# Side-chain substitutions in a minibinder against a putative N-6 DNA methylase

A phenylalanine on a helix, with two aspartates close by, is the landmark of this site on a putative N-6 DNA methylase. Elsewhere in the site, a loop presents two adjacent glutamates and then an arginine. The binder is a 71-residue minibinder with three helices and an acidic C-terminal region. All structures and outcomes below are computed predictions, untested by experiment.

Target sequence: MSNELIAIITEGNTERAIIDVLLAHDALKFNRQDMLQEEIIRCRNGKRFASQFLDKSFDRKIRVYRILDSRAENFNVPKAYERKISEVINLTTRPEIEILFILYHHDYQRYTNGNFAKPSIYVKDNYNDLNKVKSYQDNFDFWDQNFDMLISILKQYKSYHPNDETIADLLKD

Starting binder: SPEALLAALRKYASDYYKEHGKTKAGRKRYLKLYQRTRYYRQLLNRANGDVDDGDDDEEEDVAFAFSDDDD

Computed backbone of the complex, before any changes:
């Protein structure tokens, strides 16, 4: 890890808040000093990522972790920049990151065995943990207060999805 | 330098969280400090001519970061 730069790419506020909580607790295999620009990057496009962040010299290769829902997308980095990247790894939380709230409430079996709306709607309709389900500040405050449960839940999610690469794979041992 | 200032602000925010993050008020203050560091990073990126994704999503974060309400 320390011999590579890390790029964490997220699509939404919930994912960014969760990773920021984990970074704030020193819970990941790396810290902010190991990260490209020392920040989580919001970028869906490999071409834009390369032009915005890779158009300079680095002393280490860059390892890219993409925090994704169930959708698998190509991250098409132009060939001119491919030598700067060691690997692109998709870390999935299916079908949405909000499944973690369903795990938090011990509701996973009921949810997955039923015909319910997607997790973000289910969470909004059934729990009052958040004022706004996709709010960065609400998610950070909730998961920071419930940090020990966050760790447990990430590991529980991994146990239900052992063939997926997940956020739990970034946790310190 | 601007990068060194940003690193110092990030260290200050991190130290603040470690000292005060167990209270709701401390976490709120930390989040304001943290969002200010993100804003300064974005300003540095713009000054260097970098394309800045997510500007629409950042306005709420900036408003929060620089609000003077401590409710």
């Amino acid at each position: 890890m320390s011999n590579e730069l890390i790029a964490i790419i997220t699509e939404g506020n919930t994912e960014r808040a969760i990773i920021d909580v984990l970074l704030a607790h020193d819970a990941l295999k790396f810290n902010r000093q190991d990260m490209l620009q020392e920040e989580i990057i919001r970028c869906r496009n490999g071409k834009r990522f390369a032009s915005q962040f890779l158009d300079k010299s680095f002393d280490r290769k860059i390892r890219v972790y993409r925090i994704l829902d169930s959708r698998a997308e190509n991250f098409n980095v132009p060939k001119a920049y491919e030598r700067k990247i060691s690997e692109v790894i998709n870390l999935t939380t299916r079908p949405e990151i909000e499944i973690l709230f369903i795990l938090y409430h011990h509701d996973y079996q009921r949810y997955t065995n039923g015909n319910f709306a997607k997790p973000s709607i289910y969470v909004k309709d059934n729990y009052n943990d958040l004022n706004k389900v996709k709010s960065y500040q609400d998610n950070f405050d909730f998961w920071d207060q419930n940090f020990d449960m966050l760790i447990s839940i990430l590991k529980q999610y991994k146990s239900y999805h052992p063939n997926d690469e997940t956020i739990a794979d970034l946790l310190k041992d | 330098s601007p990068e060194a200032l940003l690193a110092a602000l990030r260290k200050y925010a991190s130290d603040y969280y470690k000292e005060h993050g167990k209270t709701k008020a401390g976490r709120k203050r930390y989040l304001k400090l943290y969002q200010r560091t993100r804003y300064y990073r974005q300003l540095l990126n713009r000054a260097n001519g970098d394309v800045d994704d997510g500007d629409d999503d950042e306005e709420e974060d900036v408003a929060f970061a620089f609000s003077d309400d401590d409710d």

Each mutant is made from, and compared with, the best design so far, called the template. Target residues are labelled as such, and all others belong to the binder.

## 1. Arg10 to Phe

Arg10 to Phe seems to leave predicted affinity intact. In helix 1, Arg10 forms salt bridges with target Glu38 and Glu39 and a hydrogen bond to the backbone of target Gln37. Phe gives these up but lies against both glutamates and target Arg32, so packing may compensate for the lost polar bonds. The template is unchanged.

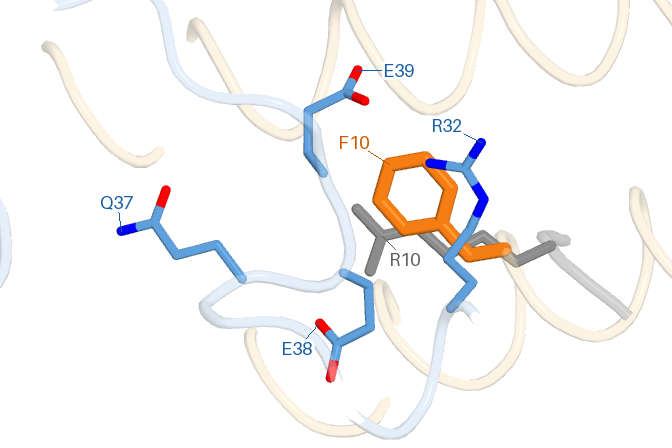
Arg10 to Phe, with the old side chain gray, the new one orange, and target Arg32, Gln37, Glu38 and Glu39 blue. Each close-up shows one of several predicted models, with close polar atoms joined by dashes; a bond that most other predictions lack is treated as absent in the text.

## 2. Arg27 to Asn

Changing Arg27 to Asn is expected to make binding much weaker. Arg27, in helix 2, pairs with target Asp141 and Asp144. The mutant cannot be placed reliably on the target, but a short, neutral amide is probably a poor substitute for a long cation reaching toward these carboxylates. Arg27 stays.

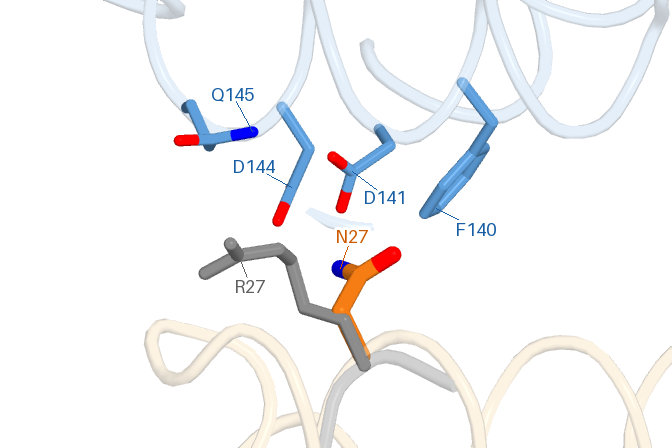
Arg27 to Asn, overlaid on the template's pose, with target Phe140, Asp141, Asp144 and Gln145.

## 3. Leu31 to Tyr

With Leu31 to Tyr, predicted affinity is greatly diminished versus the template. Leu31 in helix 2 rests on target Phe140, the landmark ring. No dependable binding mode emerges for the mutant, plausibly because the larger, hydroxyl-bearing side chain does not fit this nonpolar contact. Leu31 is kept.

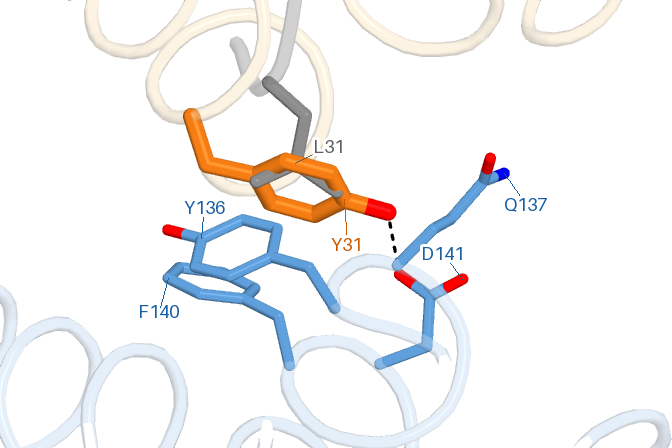
Leu31 to Tyr, with target Tyr136, Gln137, Phe140 and Asp141.

## 4. Arg10 to Lys and Asp57 to Asn

If Arg10 to Lys and Asp57 to Asn are applied, binding is predicted to go down. Lys preserves the positive charge facing the target glutamates, while Asn removes the charge that pairs loop residue Asp57 with target Arg42. The mutant's placement is uncertain and either substitution could be responsible. Neither is kept.

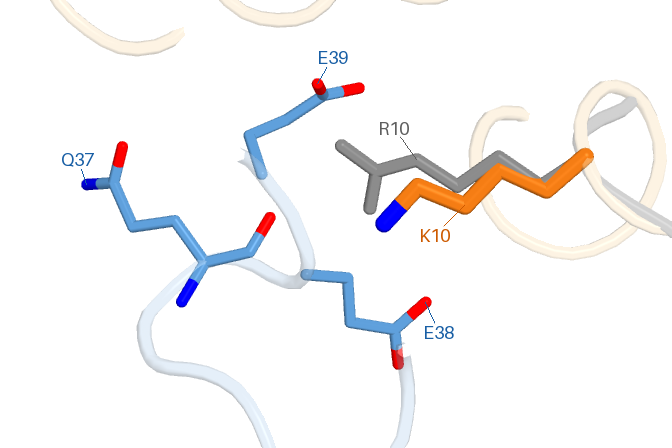
Arg10 to Lys, overlaid on the template's pose, with target Gln37, Glu38 and Glu39.

## 5. Tyr17 to Phe and Arg41 to Lys

Tyr17 to Phe with Arg41 to Lys seems to diminish computed affinity. Tyr17 in helix 1 hydrogen-bonds to target His25 and Asp144, and Arg41 in helix 2 lies along target Gln37 and Glu39. The missing hydroxyl or the shorter reach of Lys may matter, though no trustworthy complex is available to show it. Both are set aside.

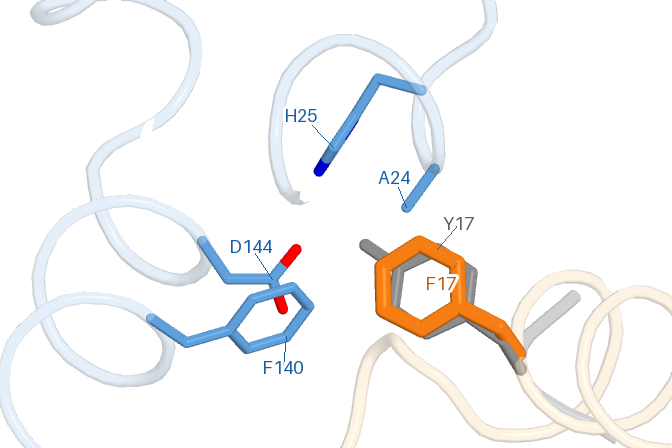
Tyr17 to Phe, overlaid on the template's pose, with target Ala24, His25, Phe140 and Asp144.

## 6. Arg38 to Glu and Asp61 to Leu

Introducing Arg38 to Glu and Asp61 to Leu should make modelled binding far weaker. Arg38 in helix 2 pairs with target Glu39 despite sitting near the like charge of target Arg16. Asp61 in helix 3 pairs with that arginine and hydrogen-bonds to target Gln137. Together, the substitutions probably disrupt this charge network, although the mutant's geometry is unresolved. The template stands.

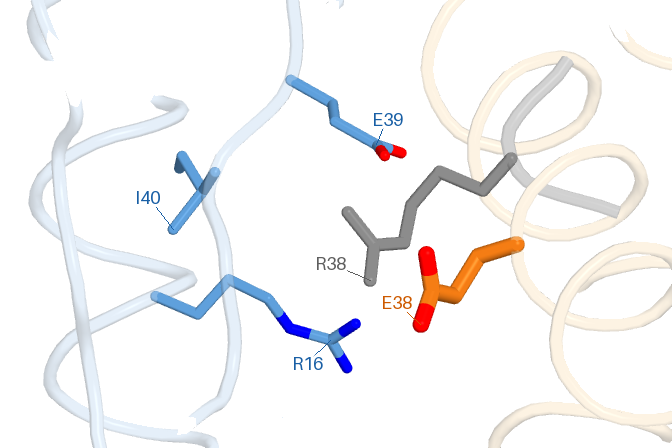
Arg38 to Glu, with target Arg16, Glu39 and Ile40.

## 7. Ala7 to Ser

With Ala7 to Ser, predicted affinity is improved over the template. Neither side chain at this helix 1 position holds a lasting contact with the target in this comparison, so the contacts do not explain the gain. Ser7 joins the template.

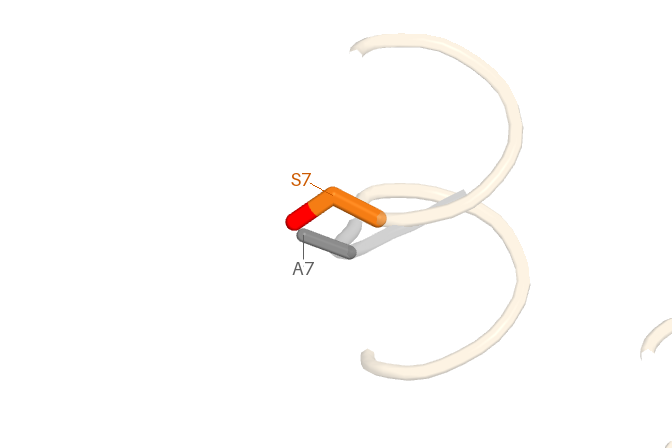
Ala7 to Ser, with no target residue near enough to draw.

## 8. Arg38 to Gln and Phe64 to Tyr

If Arg38 to Gln and Phe64 to Tyr are applied, binding is expected to fall sharply. In the current template, Arg38 engages target Glu39 and the backbone of target Ile40, while Phe64 in helix 3 leans on target Gln137. The mutant has no reliable bound arrangement and is dropped. A second large loss involving Arg38 suggests that its charge matters, but neither mutant isolates it.

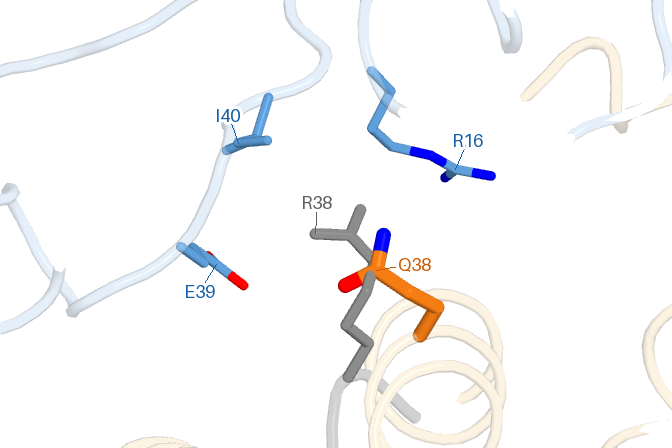
Arg38 to Gln, with target Arg16, Glu39 and Ile40.

## 9. Val51 to Leu and Asp57 to Met

Val51 to Leu with Asp57 to Met, both in the loop, seems to lower predicted affinity. Position 51 keeps its backbone hydrogen bond to target Gln52. Asp57 now hydrogen-bonds to target Asn13 in the template, whereas Met finds no stable partner, and Arg38 also loses its salt bridge to target Glu39. Together with mutant 4, this points tentatively to a preference for Asp57. The template is retained.

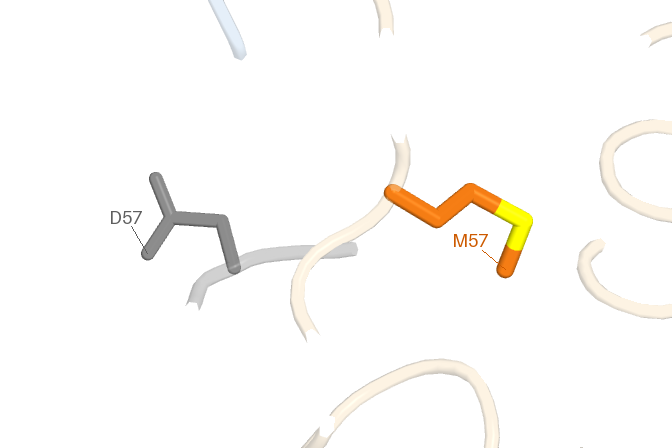
Asp57 to Met, with the template overlaid on the mutant's pose and no target residue near enough to draw.

## 10. Arg10 to Tyr and Asp50 to Ile

Adding Arg10 to Tyr and Asp50 to Ile should make modelled binding much tighter. Like Phe before it, Tyr10 trades salt bridges for packing against target Arg32, Glu38 and Glu39, but it also hydrogen-bonds to the last of these. In the loop, Asp50 only grazes target Ser51 and Gln52, whereas Ile settles against target Phe53. The hydroxyl, the new hydrophobic contact or both may account for the gain. Both substitutions enter the template.

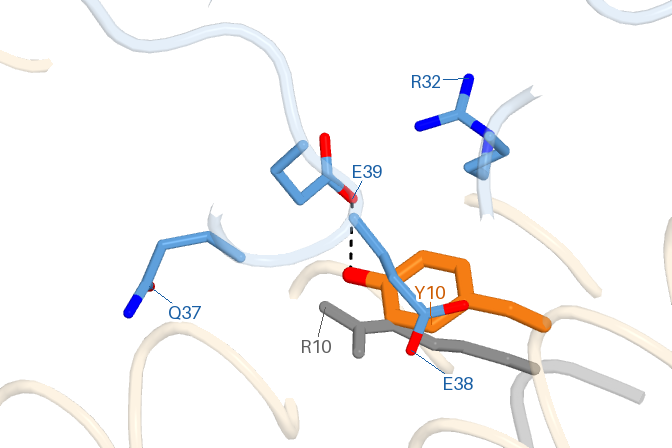
Arg10 to Tyr, with target Arg32, Gln37, Glu38 and Glu39.

## 11. Tyr17 to His

With Tyr17 to His, the template's predicted affinity is retained. His still touches target Ala24, His25 and Asp144 and keeps the hydrogen bond to the aspartate. A bond to the backbone of target Ala24 replaces the one to target His25. Either polar ring apparently serves here, and Tyr17 stays.

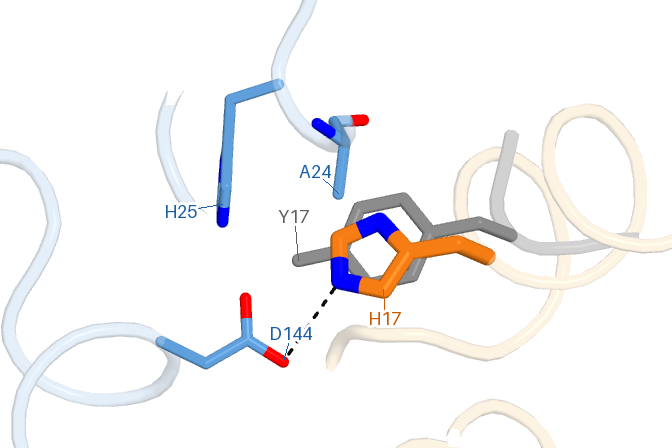
Tyr17 to His, with target Ala24, His25 and Asp144.

## 12. Tyr34 to Leu

If Tyr34 to Leu is applied, binding is predicted to stay about flat. Tyr34 in helix 2 hydrogen-bonds to target Asp20 and Glu39 and contacts target Arg32, while Leu only rests on the aspartate. Arg38 gains a salt bridge to target Asp20 and a hydrogen bond to target Tyr136, which may offset the loss. The template keeps Tyr34.

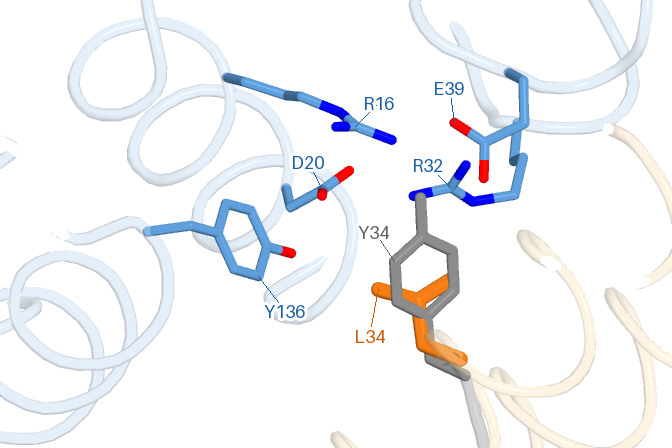
Tyr34 to Leu, with target Arg16, Asp20, Arg32, Glu39 and Tyr136.

## 13. Arg41 to Tyr

Arg41 to Tyr seems to diminish computed affinity. The ring contacts target Gln37 and Glu39 but lacks the arginine's hydrogen bond to the backbone of that glutamine. The binder's loop also loses polar links to target Arg16, Arg42 and Arg48. Ring packing appears not to repay these losses, and Arg41 remains.

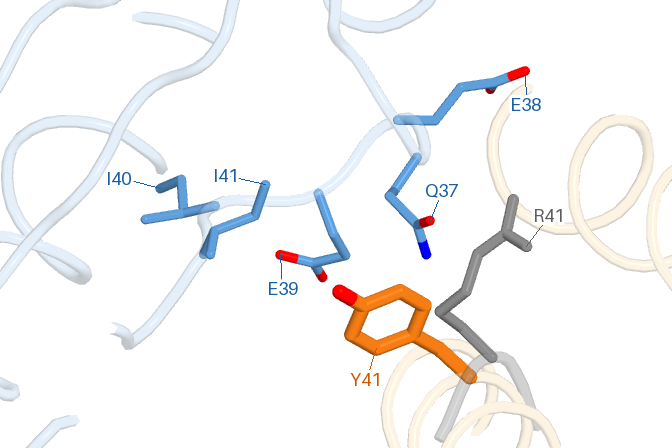
Arg41 to Tyr, with target Gln37, Glu38, Glu39, Ile40 and Ile41.

## 14. Lys11 to Leu and Arg27 to Lys

Introducing Lys11 to Leu and Arg27 to Lys should make little difference to predicted binding. Lys11 in helix 1 has no persistent partner, and Leu merely brushes target Gln33. Lys27 preserves the salt bridge to target Asp144. Set beside the Asn mutant, this suggests that position 27 needs a long cation of either kind. Neither substitution is adopted.

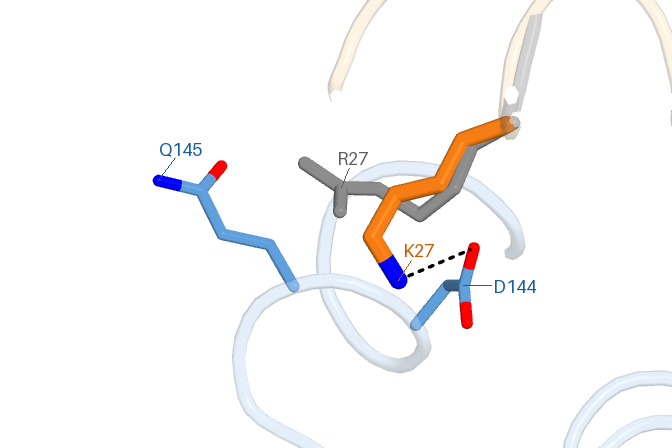
Arg27 to Lys, with target Asp144 and Gln145.

## 15. Gln35 to Leu and Asp52 to Tyr

With Gln35 to Leu and Asp52 to Tyr, predicted affinity is improved over the template. Leu35 in helix 2 meets target Tyr136 as Gln does, but with a nonpolar surface. In the loop, Asp52 contacts target Arg42 and bonds to its backbone, whereas Tyr spreads over target Glu39, Ile41 and Phe53 and hydrogen-bonds to target Gln37. Better coverage of hydrophobic surface is a likely cause, though the two contributions cannot be separated. Both are kept.

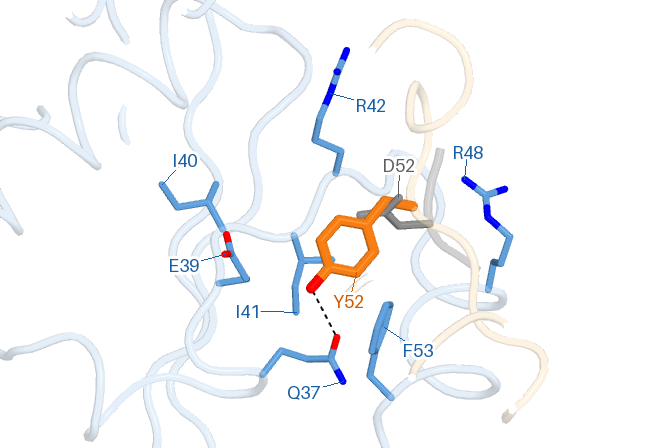
Asp52 to Tyr, with target Gln37, Glu39, Ile41, Arg42 and Phe53 among the residues drawn.

## The resulting design

Mutant 15 is the best design overall, with predicted binding far stronger than the starting binder's. It carries Ser7, Tyr10, Leu35, Ile50 and Tyr52. In its confidently modelled interface, Ser7 hydrogen-bonds to target Glu38.

Final binder: SPEALLSALYKYASDYYKEHGKTKAGRKRYLKLYLRTRYYRQLLNRANGIVYDGDDDEEEDVAFAFSDDDD

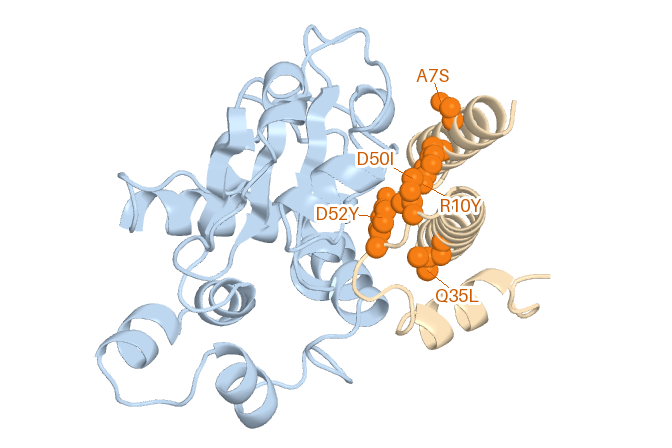
The final complex, with the target pale blue, the binder pale orange and side chains that differ from the start as orange spheres.

## What the target wants from a binder

Around target Phe140 and Asp144, the predictions favor Leu at binder position 31, Arg or Lys at 27, and a hydrogen-bonding ring, Tyr or His, at 17. Along target Gln37 to Glu39, they favor Ser7, Tyr10 and Arg41. Ile50 and Tyr52 cover target Phe53, and Leu35 covers target Tyr136, although these three and Tyr10 are supported only by paired substitutions. Position 34 accepts Tyr or Leu.

The predictions argue against Asn at 27 and against Tyr at 31 or 41. With less certainty, because the evidence comes from double mutants, they also discourage giving up the charges of Arg38, Asp57 and Asp61.